Scientist: The target is a DNA repair protein from Pseudomonas.

Target sequence: MQMSELDYQQALLRYLAERPELAAQLGLGPSSGRPWQPGDLSELQIQHASRLFDEEARLRGMGNWELALSFIARTPQELKRMTLEAHREIAEMVDMEWDQYCQLNHLHC

Starting antibody Fv, numbered sequentially along each chain: VH: QVQLVQSGAEVKKPGASVKVSCKAFGYSSFNFYIHWVRQAPGQGLEWVGWISRDSAETNYAQKFQGRVTMTRDTSISTAYMELSRLRSDDTAVYYCARRVDGLYFLDIWGQGTMVTVSS VL: DIQMTQSPSSVSASVGDRVTIACRASESISNGLNWYQQRPGKAPQLLIYAASFLRSGVPSRFSGSGSGTDFTLTINSLQPEDFATYYCQQDYSTSLTFGGGTKLEIK

Structure prediction before any mutation:
């Protein structure tokens, strides 16, 4: 998956489904056995949930894209592949040598 | 390569609002944050805030809470900063700058927009 | 907010000199410190990230060091184009802060 295809809104909804205590704090009822859809949340609820999502990524020492992939990838193998592809794209975007990028991010290169 | 191009200089009276634009050219398909940083004449750099990519999340420096609004229009790759209830000490050059998600530095800066607030 | 203190606020130096600029954070920021160069009338440009990594294209006479609260930018053998203002900036917090700047002037 190219990083341009990453659906942060889908990742955010899955994040909330896995954290019912946070969903309740935002004023959301239980998911009722079906995944929340984009229209189920108000703009303020989305903004607050996004803040919590990004804070969790930061506390885990990962980019928001890494946390998003963990909710989108269907298998550990897919997550590993998608993560490596994303790292390479980021290094290219900022014109960073791959060896430096790997050192900065503690990756095996 | 990505370039950030900002709208032209603005002259405003106290109490007015200003909206500065920042358009990305040669953009990557990868999401990034836009930070806003200002610099009063002869002074240092002061962080104003950031807006996230597609989540519409914002974070503002405490001193600007309630006076600044950051938005973006992804269809035209443009970010905006609006500062209201202007006063003379808001006179500054306002920069936009890119932060790529997963990294933490500001690698690409716009050319700056001079905002002058005078009676 | 994490406060960043730069010293000195200004330095007069000659071409060929070695200059050291200090930056101190009010609390530990690990290696979350960046250095920017701003030439008169221009936007800031990133020089160094994560305390010690040189941005692609930055001359090797620039180096950064430090971790935690105390950081240093060193310029060896100053060149005419190095006379500018230098800023440190922490990115450890989601709310960024800059140091007050160090103006490097020709003696």
């Amino acid at each position: 998956m190219q990083m341009s295809e990453l659906d942060y809104q889908q990742a955010l909804l899955r994040y909330l489904a896995e954290r019912p205590e946070l969903a309740a704090q935002l004023g959301l009822g239980p998911s009722s056995g079906r995944p929340w859809q984009p229209g189920d949340l108000s703009e303020l609820q989305i903004q607050h949930a996004s803040r919590l999502f990004d804070e969790e990524a930061r506390l885990r020492g990962m980019g928001n894209w890494e946390l998003a992939l963990s909710f989108i990838a269907r298998t550990p193998q897919e997550l590993k592949r998608m993560t490596l592809e994303a790292h390479r794209e980021i290094a290219e975007m900022v014109d960073m040598e791959w060896d430096q990028y790997c050192q900065l991010n503690h990756l095996h290169c | 390569q990505v370039q950030l191009v900002q709208s032209g200089a603005e002259v405003k009276k106290p109490g007015a609002s200003v909206k500065v634009s920042c358009k990305a050219f040669g953009y990557s398909s990868f999401n990034f944050y836009i930070h806003w940083v200002r610099q009063a004449p002869g002074q240092g750099l002061e962080w104003v805030g950031w807006i996230s990519r597609d989540s519409a999340e914002t974070n503002y420096a405490q001193k600007f809470q309630g006076r600044v609004t950051m938005t973006r229009d992804t269809s035209i790759s443009t970010a905006y900063m609006e500062l209201s209830r202007l006063r003379s000490d808001d006179t500054a050059v306002y920069y936009c700058a890119r932060r790529v998600d997963g990294l933490y530095f500001l690698d690409i800066w716009g050319q700056g927009t001079m905002v002058t607030v005078s009676s | 907010d994490i406060q960043m203190t730069q010293s000195p606020s200004s330095v007069s130096a000659s071409v060929g000199d070695r200059v050291t600029i200090a930056c101190r954070a009010s609390e530990s920021i690990s290696n979350g410190l960046n250095w920017y160069q701003q030439r008169p009338g221009k936007a800031p440009q990133l020089l160094i990230y994560a305390a010690s990594f040189l941005r692609s294209g930055v001359p090797s006479r620039f180096s950064g060091s430090g971790s935690g609260t105390d950081f240093t930018l060193t310029i060896n053998s100053l060149q005419p184009e190095d006379f500018a203002t230098y800023y440190c900036q922490q990115d450890y917090s989601t709310s960024l802060t800059f140091g007050g700047g160090t103006k490097l002037e020709i003696k």

All structures and outcomes here come from comparing computed models of the interface, not from measurement.

The first candidate is heavy-chain Val100Phe + Asp107Val. Val100 rests against target Met93 and Val94, which Asp107 only grazes. What happens?

Colleague: The pair is predicted to be very harmful, and the starting design remains the incumbent. No reliable pose emerges, so there are no new contacts to read. A phenyl ring may be too bulky for the valine's place in CDR-H3, though losing the aspartate could also unsettle the loop.

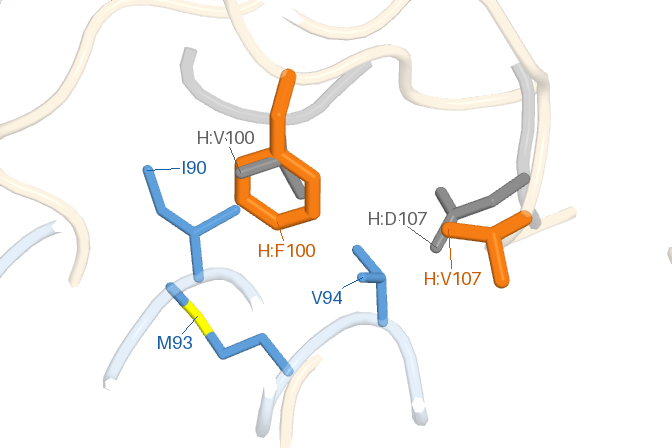
Heavy-chain Val100Phe + Asp107Val, with old side chains in gray, new ones in orange, and target Ile90, Met93 and Val94 in blue. The close-ups each come from a single predicted structure, whose polar contacts are dashed; only those that persist from model to model count as bonds in the text.

Scientist: What about heavy-chain Ser29Thr + Asp101Tyr? Ser29 touches target Ser4, while Asp101 lies against target Asn64 and Trp65 and hydrogen-bonds to their backbone.

Colleague: This is also predicted to be very harmful. Thr29 meets target Met3, and Tyr101 leans on target Gly63 and Asn64 without those hydrogen bonds. Heavy-chain Asn31 and Arg53 also let go of target Tyr8. A compact carboxylate suits backbone amides, so its loss is a plausible cause, but the two mutations aren't separated here.

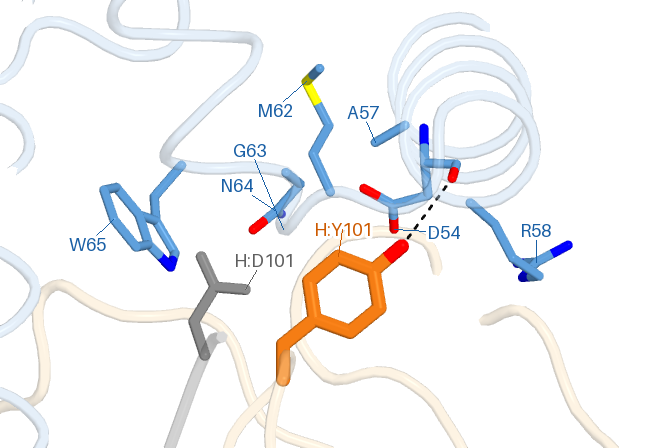
Heavy-chain Asp101Tyr beside target Met62, Gly63, Asn64 and Trp65.

Scientist: Suppose that same backbone-binding aspartate is lengthened, in heavy-chain Asp101Glu + light-chain Thr94Ser. The threonine just brushes target Arg58.

Colleague: That is predicted to be harmful. Glu101 touches target Gly63 and keeps the bond to target Asn64, but loses the one to Trp65. Ser94 has no lasting partner, and the same contacts with target Tyr8 disappear. The charge is preserved, which suggests that reach matters at heavy-chain 101, although the light-chain mutation may contribute.

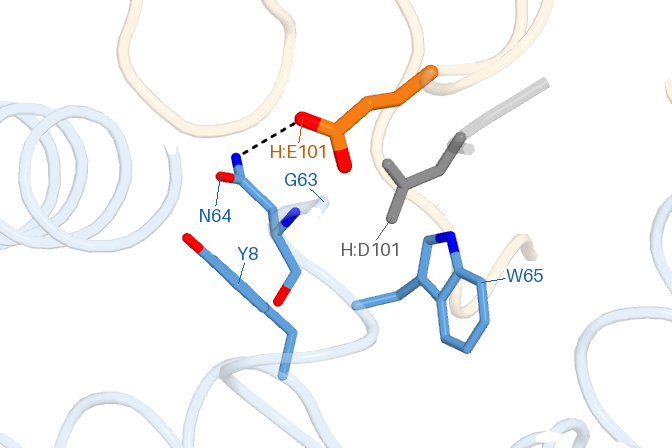
Heavy-chain Asp101Glu with target Tyr8, Gly63, Asn64 and Trp65.

Scientist: How does heavy-chain Asp54Met + Gly102Val fare? This aspartate has no consistent target contact, and the glycine skims target Gly63, Trp65 and Asn105.

Colleague: It is predicted to be harmful. Met54 reaches target Tyr8 and Val102 meets target Trp65, but heavy-chain Asn31 and Arg53 lose Tyr8, and heavy-chain Asp101 no longer nestles against target Asn64. The added bulk may displace existing contacts, or the loop may need glycine's flexibility.

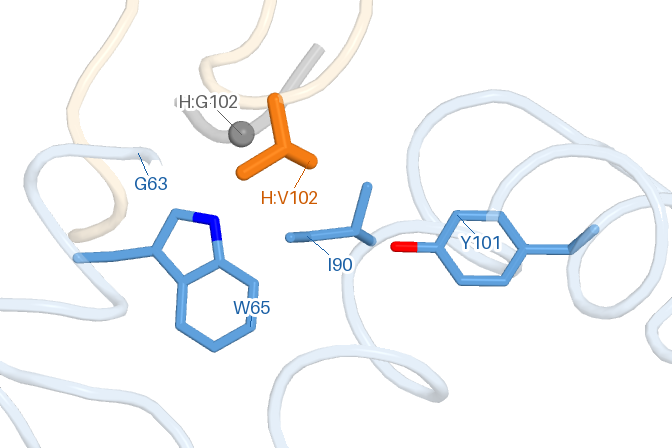
Heavy-chain Gly102Val among target Gly63, Trp65, Ile90 and Tyr101.

Scientist: And heavy-chain Ser28Thr, in CDR-H1? The serine makes only glancing contact with target Met93.

Colleague: This mutation is predicted to be helpful, and the candidate becomes the incumbent. Thr28 merely grazes target Ser4, so the contacts don't explain the gain. Its branched side chain might steady the loop.

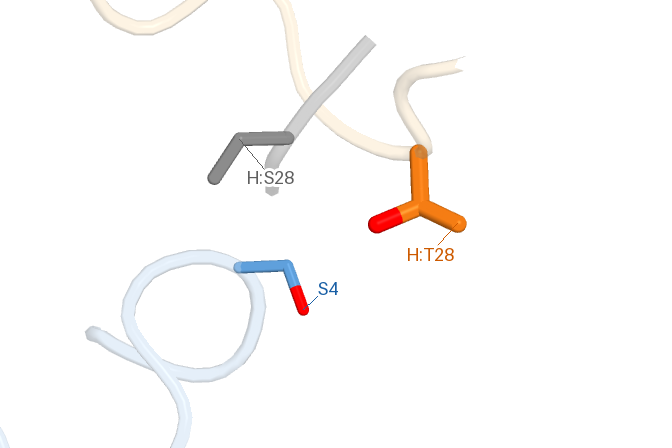
Heavy-chain Ser28Thr near target Ser4, with the old binder laid onto the new pose.

Scientist: With Thr28 carried forward, what does heavy-chain Glu57Gly do? This CDR-H2 glutamate touches target Arg51 and forms a salt bridge with target Arg58, while sitting near the negative charge of target Asp54.

Colleague: It is predicted to be harmless, with no real gain, so the incumbent stays. Gly57 brushes target Ser50, and target Arg58 finds heavy-chain Tyr104 and the backbone of light-chain Asp91 and Tyr92. Those contacts and the relief of repulsion may roughly offset the lost salt bridge.

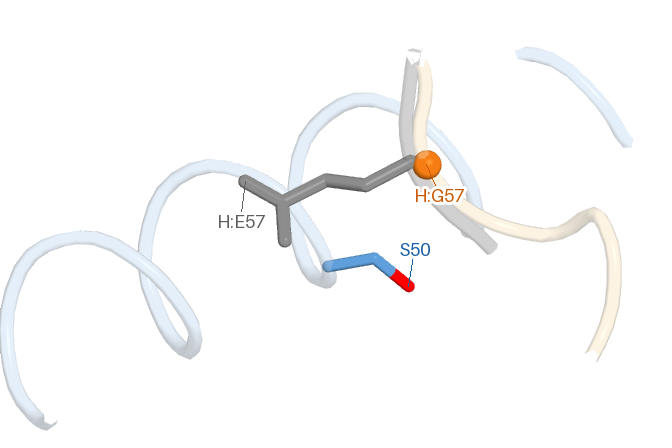
Heavy-chain Glu57Gly near target Ser50, with the old binder superimposed on the new pose.

Scientist: Next is heavy-chain Leu103Trp + Phe105Arg. Both original residues sit on target Val94 and Met96, and the leucine also reaches target Ile90.

Colleague: Together they are predicted to be severely harmful. The antibody can't be placed with confidence, so any explanation rests on the old contacts. That patch is hydrophobic: tryptophan could overfill it, and arginine would bring a charge that is costly to bury. Either might be responsible.

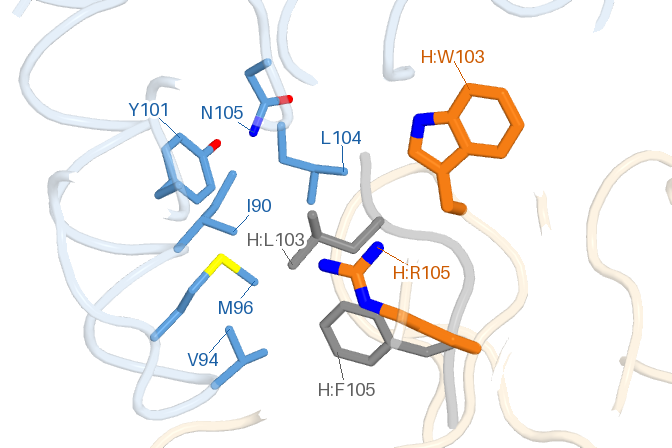
Heavy-chain Leu103Trp + Phe105Arg laid onto the earlier design's pose, by target Ile90, Val94, Met96 and Leu104.

Scientist: What of heavy-chain Phe32Ile + Glu57Gly? Phe32 has no regular target partner, and Glu57 still lies by target Arg51, Asp54 and Arg58.

Colleague: The combination is predicted to be helpful, and both mutations join Thr28 in the incumbent. Ile32 lightly touches target Met93, and Gly57 skims target Gln47 and Ser50. Target Asp54 now gains a hydrogen bond from heavy-chain Tyr33 and contact with heavy-chain Trp50, while heavy-chain Phe30 reaches target Glu89. Removing the glutamate may let the target's aspartate settle against the antibody. Yet Glu57Gly alone makes little difference, so any benefit seems to depend on its surroundings.

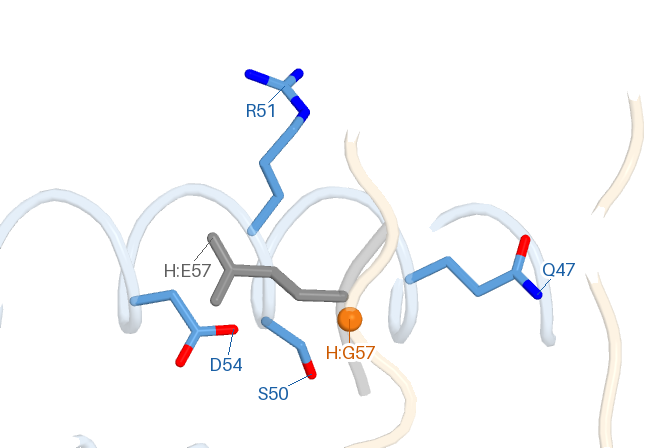
Heavy-chain Glu57Gly with target Gln47, Ser50, Arg51 and Asp54, the old binder overlaid on the new pose.

Scientist: Heavy-chain Asn31 lies against target Tyr8. How does Asn31Leu compare?

Colleague: Leucine there is predicted to be harmful. It contacts target Asn64 and Trp65 instead of Tyr8. Heavy-chain Asp54 loses the contact it has with target Tyr8 in the incumbent, and hydrogen bonds vanish between heavy-chain Ser55 and target Ser50, and between heavy-chain Tyr104 and target Met62. The greasier side chain perhaps favors a different niche and pulls neighboring loops out of line.

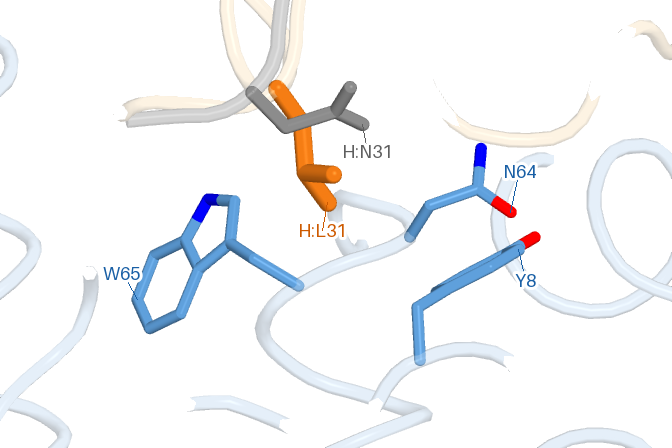
Heavy-chain Asn31Leu with target Tyr8, Asn64 and Trp65.

Scientist: Now take heavy-chain Asp101Tyr alone. The aspartate still holds the backbone of target Asn64 and Trp65.

Colleague: By itself it is predicted to be very harmful, leaving no trustworthy pose. This time the effect belongs to one position. A large, neutral ring probably cannot reproduce the short carboxylate's fit against that target backbone.

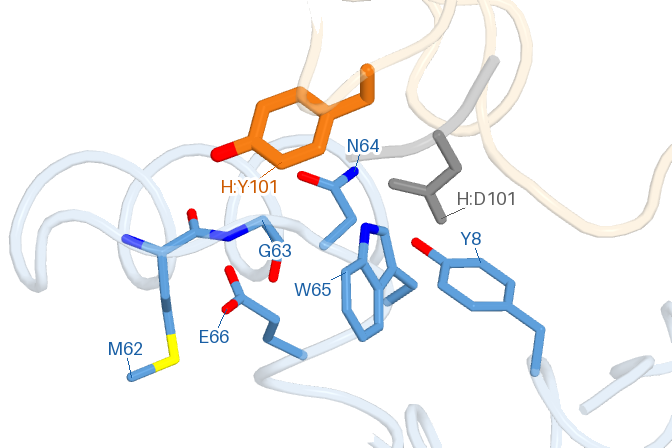
Heavy-chain Asp101Tyr near target Tyr8, Gly63, Asn64 and Trp65.

Scientist: Consider heavy-chain Ile32Phe + Asp54Lys. The isoleucine grazes target Met93, and the aspartate rests on target Tyr8.

Colleague: This candidate is predicted to be helpful and takes over as the incumbent, carrying heavy-chain Thr28, Lys54 and Gly57 with Phe32 restored. Lys54 hydrogen-bonds to the backbone of target Met3 and lies along target Glu5 and Tyr8. That glutamate also gains a salt bridge with heavy-chain Arg72 and a hydrogen bond with heavy-chain Thr74, both in the framework, although heavy-chain Phe30 leaves target Met3. Phe32 again has no stable contact. Swapping negative for positive near an acidic residue is the likelier explanation, but the lysine is not tested alone.

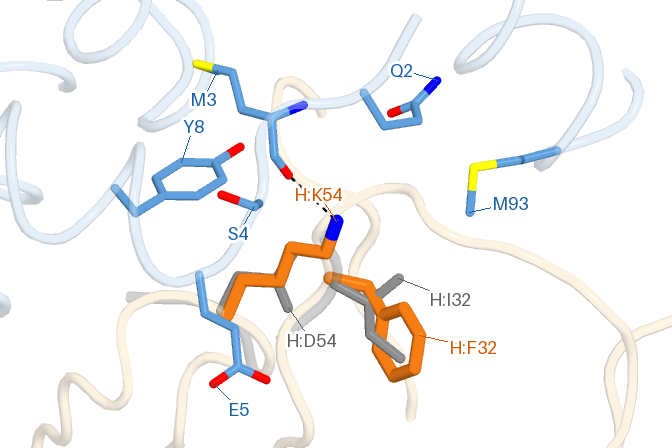
Heavy-chain Ile32Phe + Asp54Lys with target Met3, Glu5, Tyr8 and Met93.

Scientist: What follows from heavy-chain Thr28Ser + Gly57Glu? Thr28 now sits against target Met93, and Gly57 skims target Gln47 and Ser50.

Colleague: Restoring those starting residues is predicted to be strongly harmful. Ser28 scarcely reaches target Met93. Glu57 recovers its salt bridge with target Arg58 but again lies near target Asp54, which loses heavy-chain Tyr33 and Trp50. Repulsion may outweigh the salt bridge in this setting, and the looser contact at heavy-chain 28 could add to the cost.

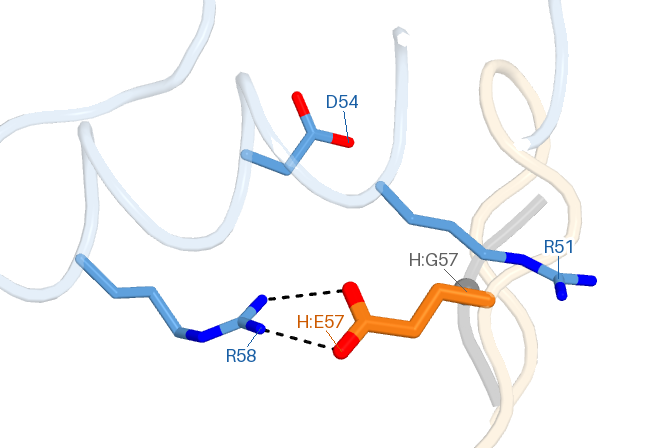
Heavy-chain Gly57Glu with target Arg51, Asp54 and Arg58, the old binder placed on the new pose.

Scientist: And heavy-chain Asp101Glu + Tyr104Pro? Asp101 bonds to target Asn64 and Trp65 as before, while Tyr104 leans on target Arg58 and hydrogen-bonds to the backbone of target Met62.

Colleague: These are predicted to be very harmful, and the pose moves. Glu101 keeps target Asn64 but loses Trp65 and approaches the like charge of target Asp54, which parts from heavy-chain Tyr33. Pro104 contacts target Leu104 instead of the tyrosine's partners. A longer acid and a backbone-constraining proline plausibly reshape CDR-H3, though their shares are unknown.

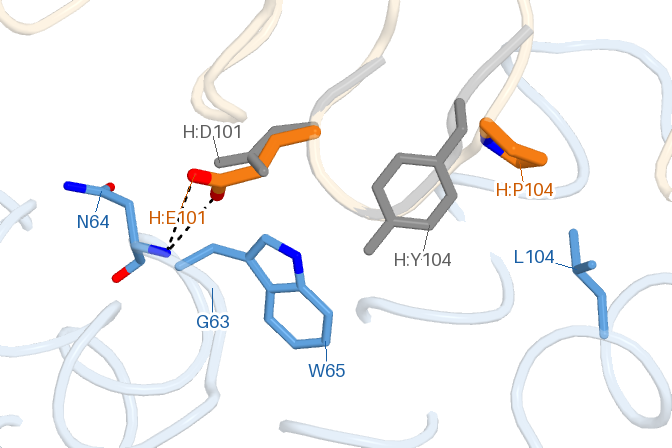
Heavy-chain Asp101Glu + Tyr104Pro with target Gly63, Asn64, Trp65 and Leu104, the old binder laid onto the new pose.

Scientist: Heavy-chain Tyr104Phe removes the hydroxyl from that tyrosine beside target Arg58 and Met62. What is the effect?

Colleague: It is predicted to be harmless, about level with the incumbent, which keeps its tyrosine. Phe104 still lies against target Arg58, but the bond to target Met62 goes, as does the one from heavy-chain Thr74 to target Glu5. Those hydrogen bonds appear dispensable, and the ring may be the useful part.

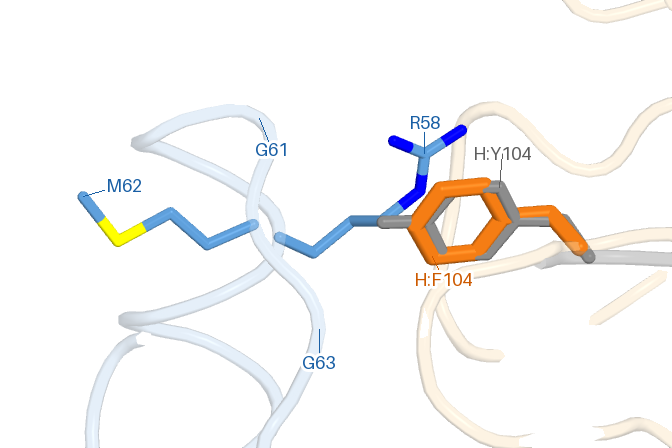
Heavy-chain Tyr104Phe beside target Arg58, Gly61, Met62 and Gly63.

Scientist: How about light-chain Thr94His? In the incumbent, this CDR-L3 threonine contacts target Glu55 and Arg58.

Colleague: Histidine is likewise predicted to be harmless but no improvement, so it isn't kept. It retains both partners and adds target Asp54, while light-chain Asp91 loses its salt bridge with target Arg58. The gain and loss may cancel.

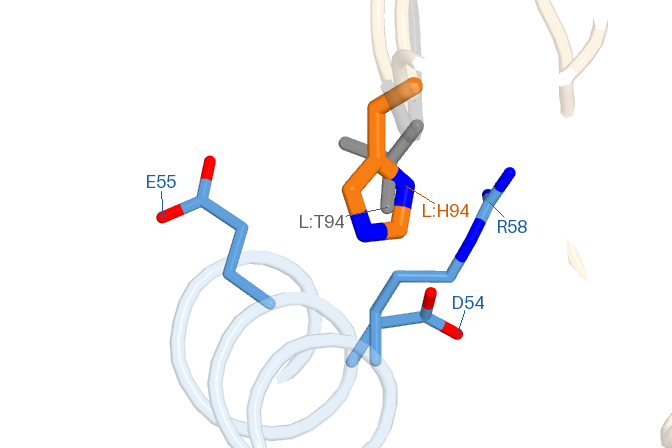
Light-chain Thr94His with target Asp54, Glu55 and Arg58.

Scientist: What does heavy-chain Tyr33Leu + Asp101Ile do? Tyr33 touches and hydrogen-bonds to target Asp54, and Asp101 does the same with target Asn64 and Trp65.

Colleague: The pair is predicted to be severely harmful, with no dependable pose to inspect. Neither new side chain can hydrogen-bond, so both polar attachments are presumably lost. That fits the other replacements of heavy-chain Asp101, but leaves the separate importance of Tyr33 uncertain.

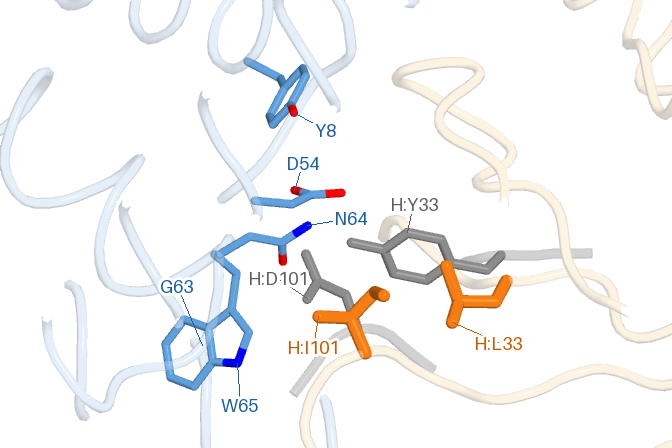
Heavy-chain Tyr33Leu + Asp101Ile with target Tyr8, Asp54, Asn64 and Trp65.

Scientist: And heavy-chain Phe30Ala + Trp50Asn? Phe30 nestles among target Gln2, Trp65, Ala86, Glu89, Ile90 and Met93, and Trp50 lies against target Asp54.

Colleague: That candidate is predicted to be harmful. Ala30 retains only target Met93, and Asn50 has no persistent contact. Heavy-chain Asn31 and Ser55 also leave target Tyr8, and heavy-chain Lys54 leaves target Glu5. The smaller side chains probably leave gaps where the rings sat, though neither can be blamed alone.

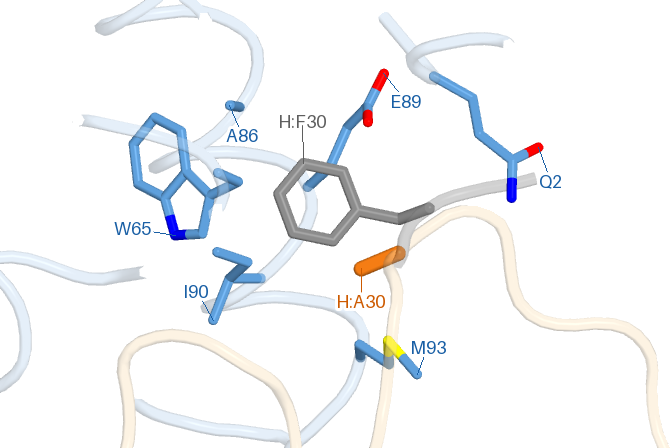
Heavy-chain Phe30Ala among target Gln2, Trp65, Ala86, Glu89, Ile90 and Met93.

Scientist: Which design comes out best overall?

Colleague: The incumbent with heavy-chain Ser28Thr + Asp54Lys + Glu57Gly. It is predicted to be far better than the start, and its interface is modelled with confidence.

Its sequence is: VH: QVQLVQSGAEVKKPGASVKVSCKAFGYTSFNFYIHWVRQAPGQGLEWVGWISRKSAGTNYAQKFQGRVTMTRDTSISTAYMELSRLRSDDTAVYYCARRVDGLYFLDIWGQGTMVTVSS VL: DIQMTQSPSSVSASVGDRVTIACRASESISNGLNWYQQRPGKAPQLLIYAASFLRSGVPSRFSGSGSGTDFTLTINSLQPEDFATYYCQQDYSTSLTFGGGTKLEIK

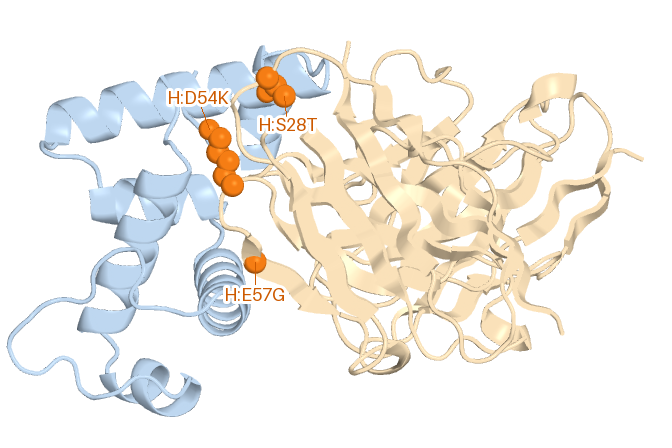
The whole final complex, with the target in pale blue, the binder in pale orange and side chains that differ from the start as orange spheres.

Scientist: So what does this target want from a binder?

Colleague: The predictions favor a hydrophobic core beside a precise polar anchor. Heavy-chain Val100, Leu103 and Phe105 cover the target's Ile90, Val94 and Met96 patch, with the ring of heavy-chain Phe30 nearby and light-chain Tyr49 and Phe53 against target Leu104. The anchor is the short carboxylate of heavy-chain Asp101 on the backbone of target Asn64 and Trp65, and every candidate replacing it fares worse.

Around these, they favor threonine at heavy-chain 28, asparagine over leucine at 31 and probably an aromatic ring at 104, with or without its hydroxyl. Paired mutations also point to lysine at heavy-chain 54, near target Glu5, and glycine at heavy-chain 57, leaving target Asp54 to heavy-chain Tyr33 and Trp50. Light-chain 94 accepts threonine or histidine.

They argue against adding bulk or charge over the hydrophobic patch, stripping away contacting aromatic rings, and putting acidic side chains back beside target Glu5 or Asp54.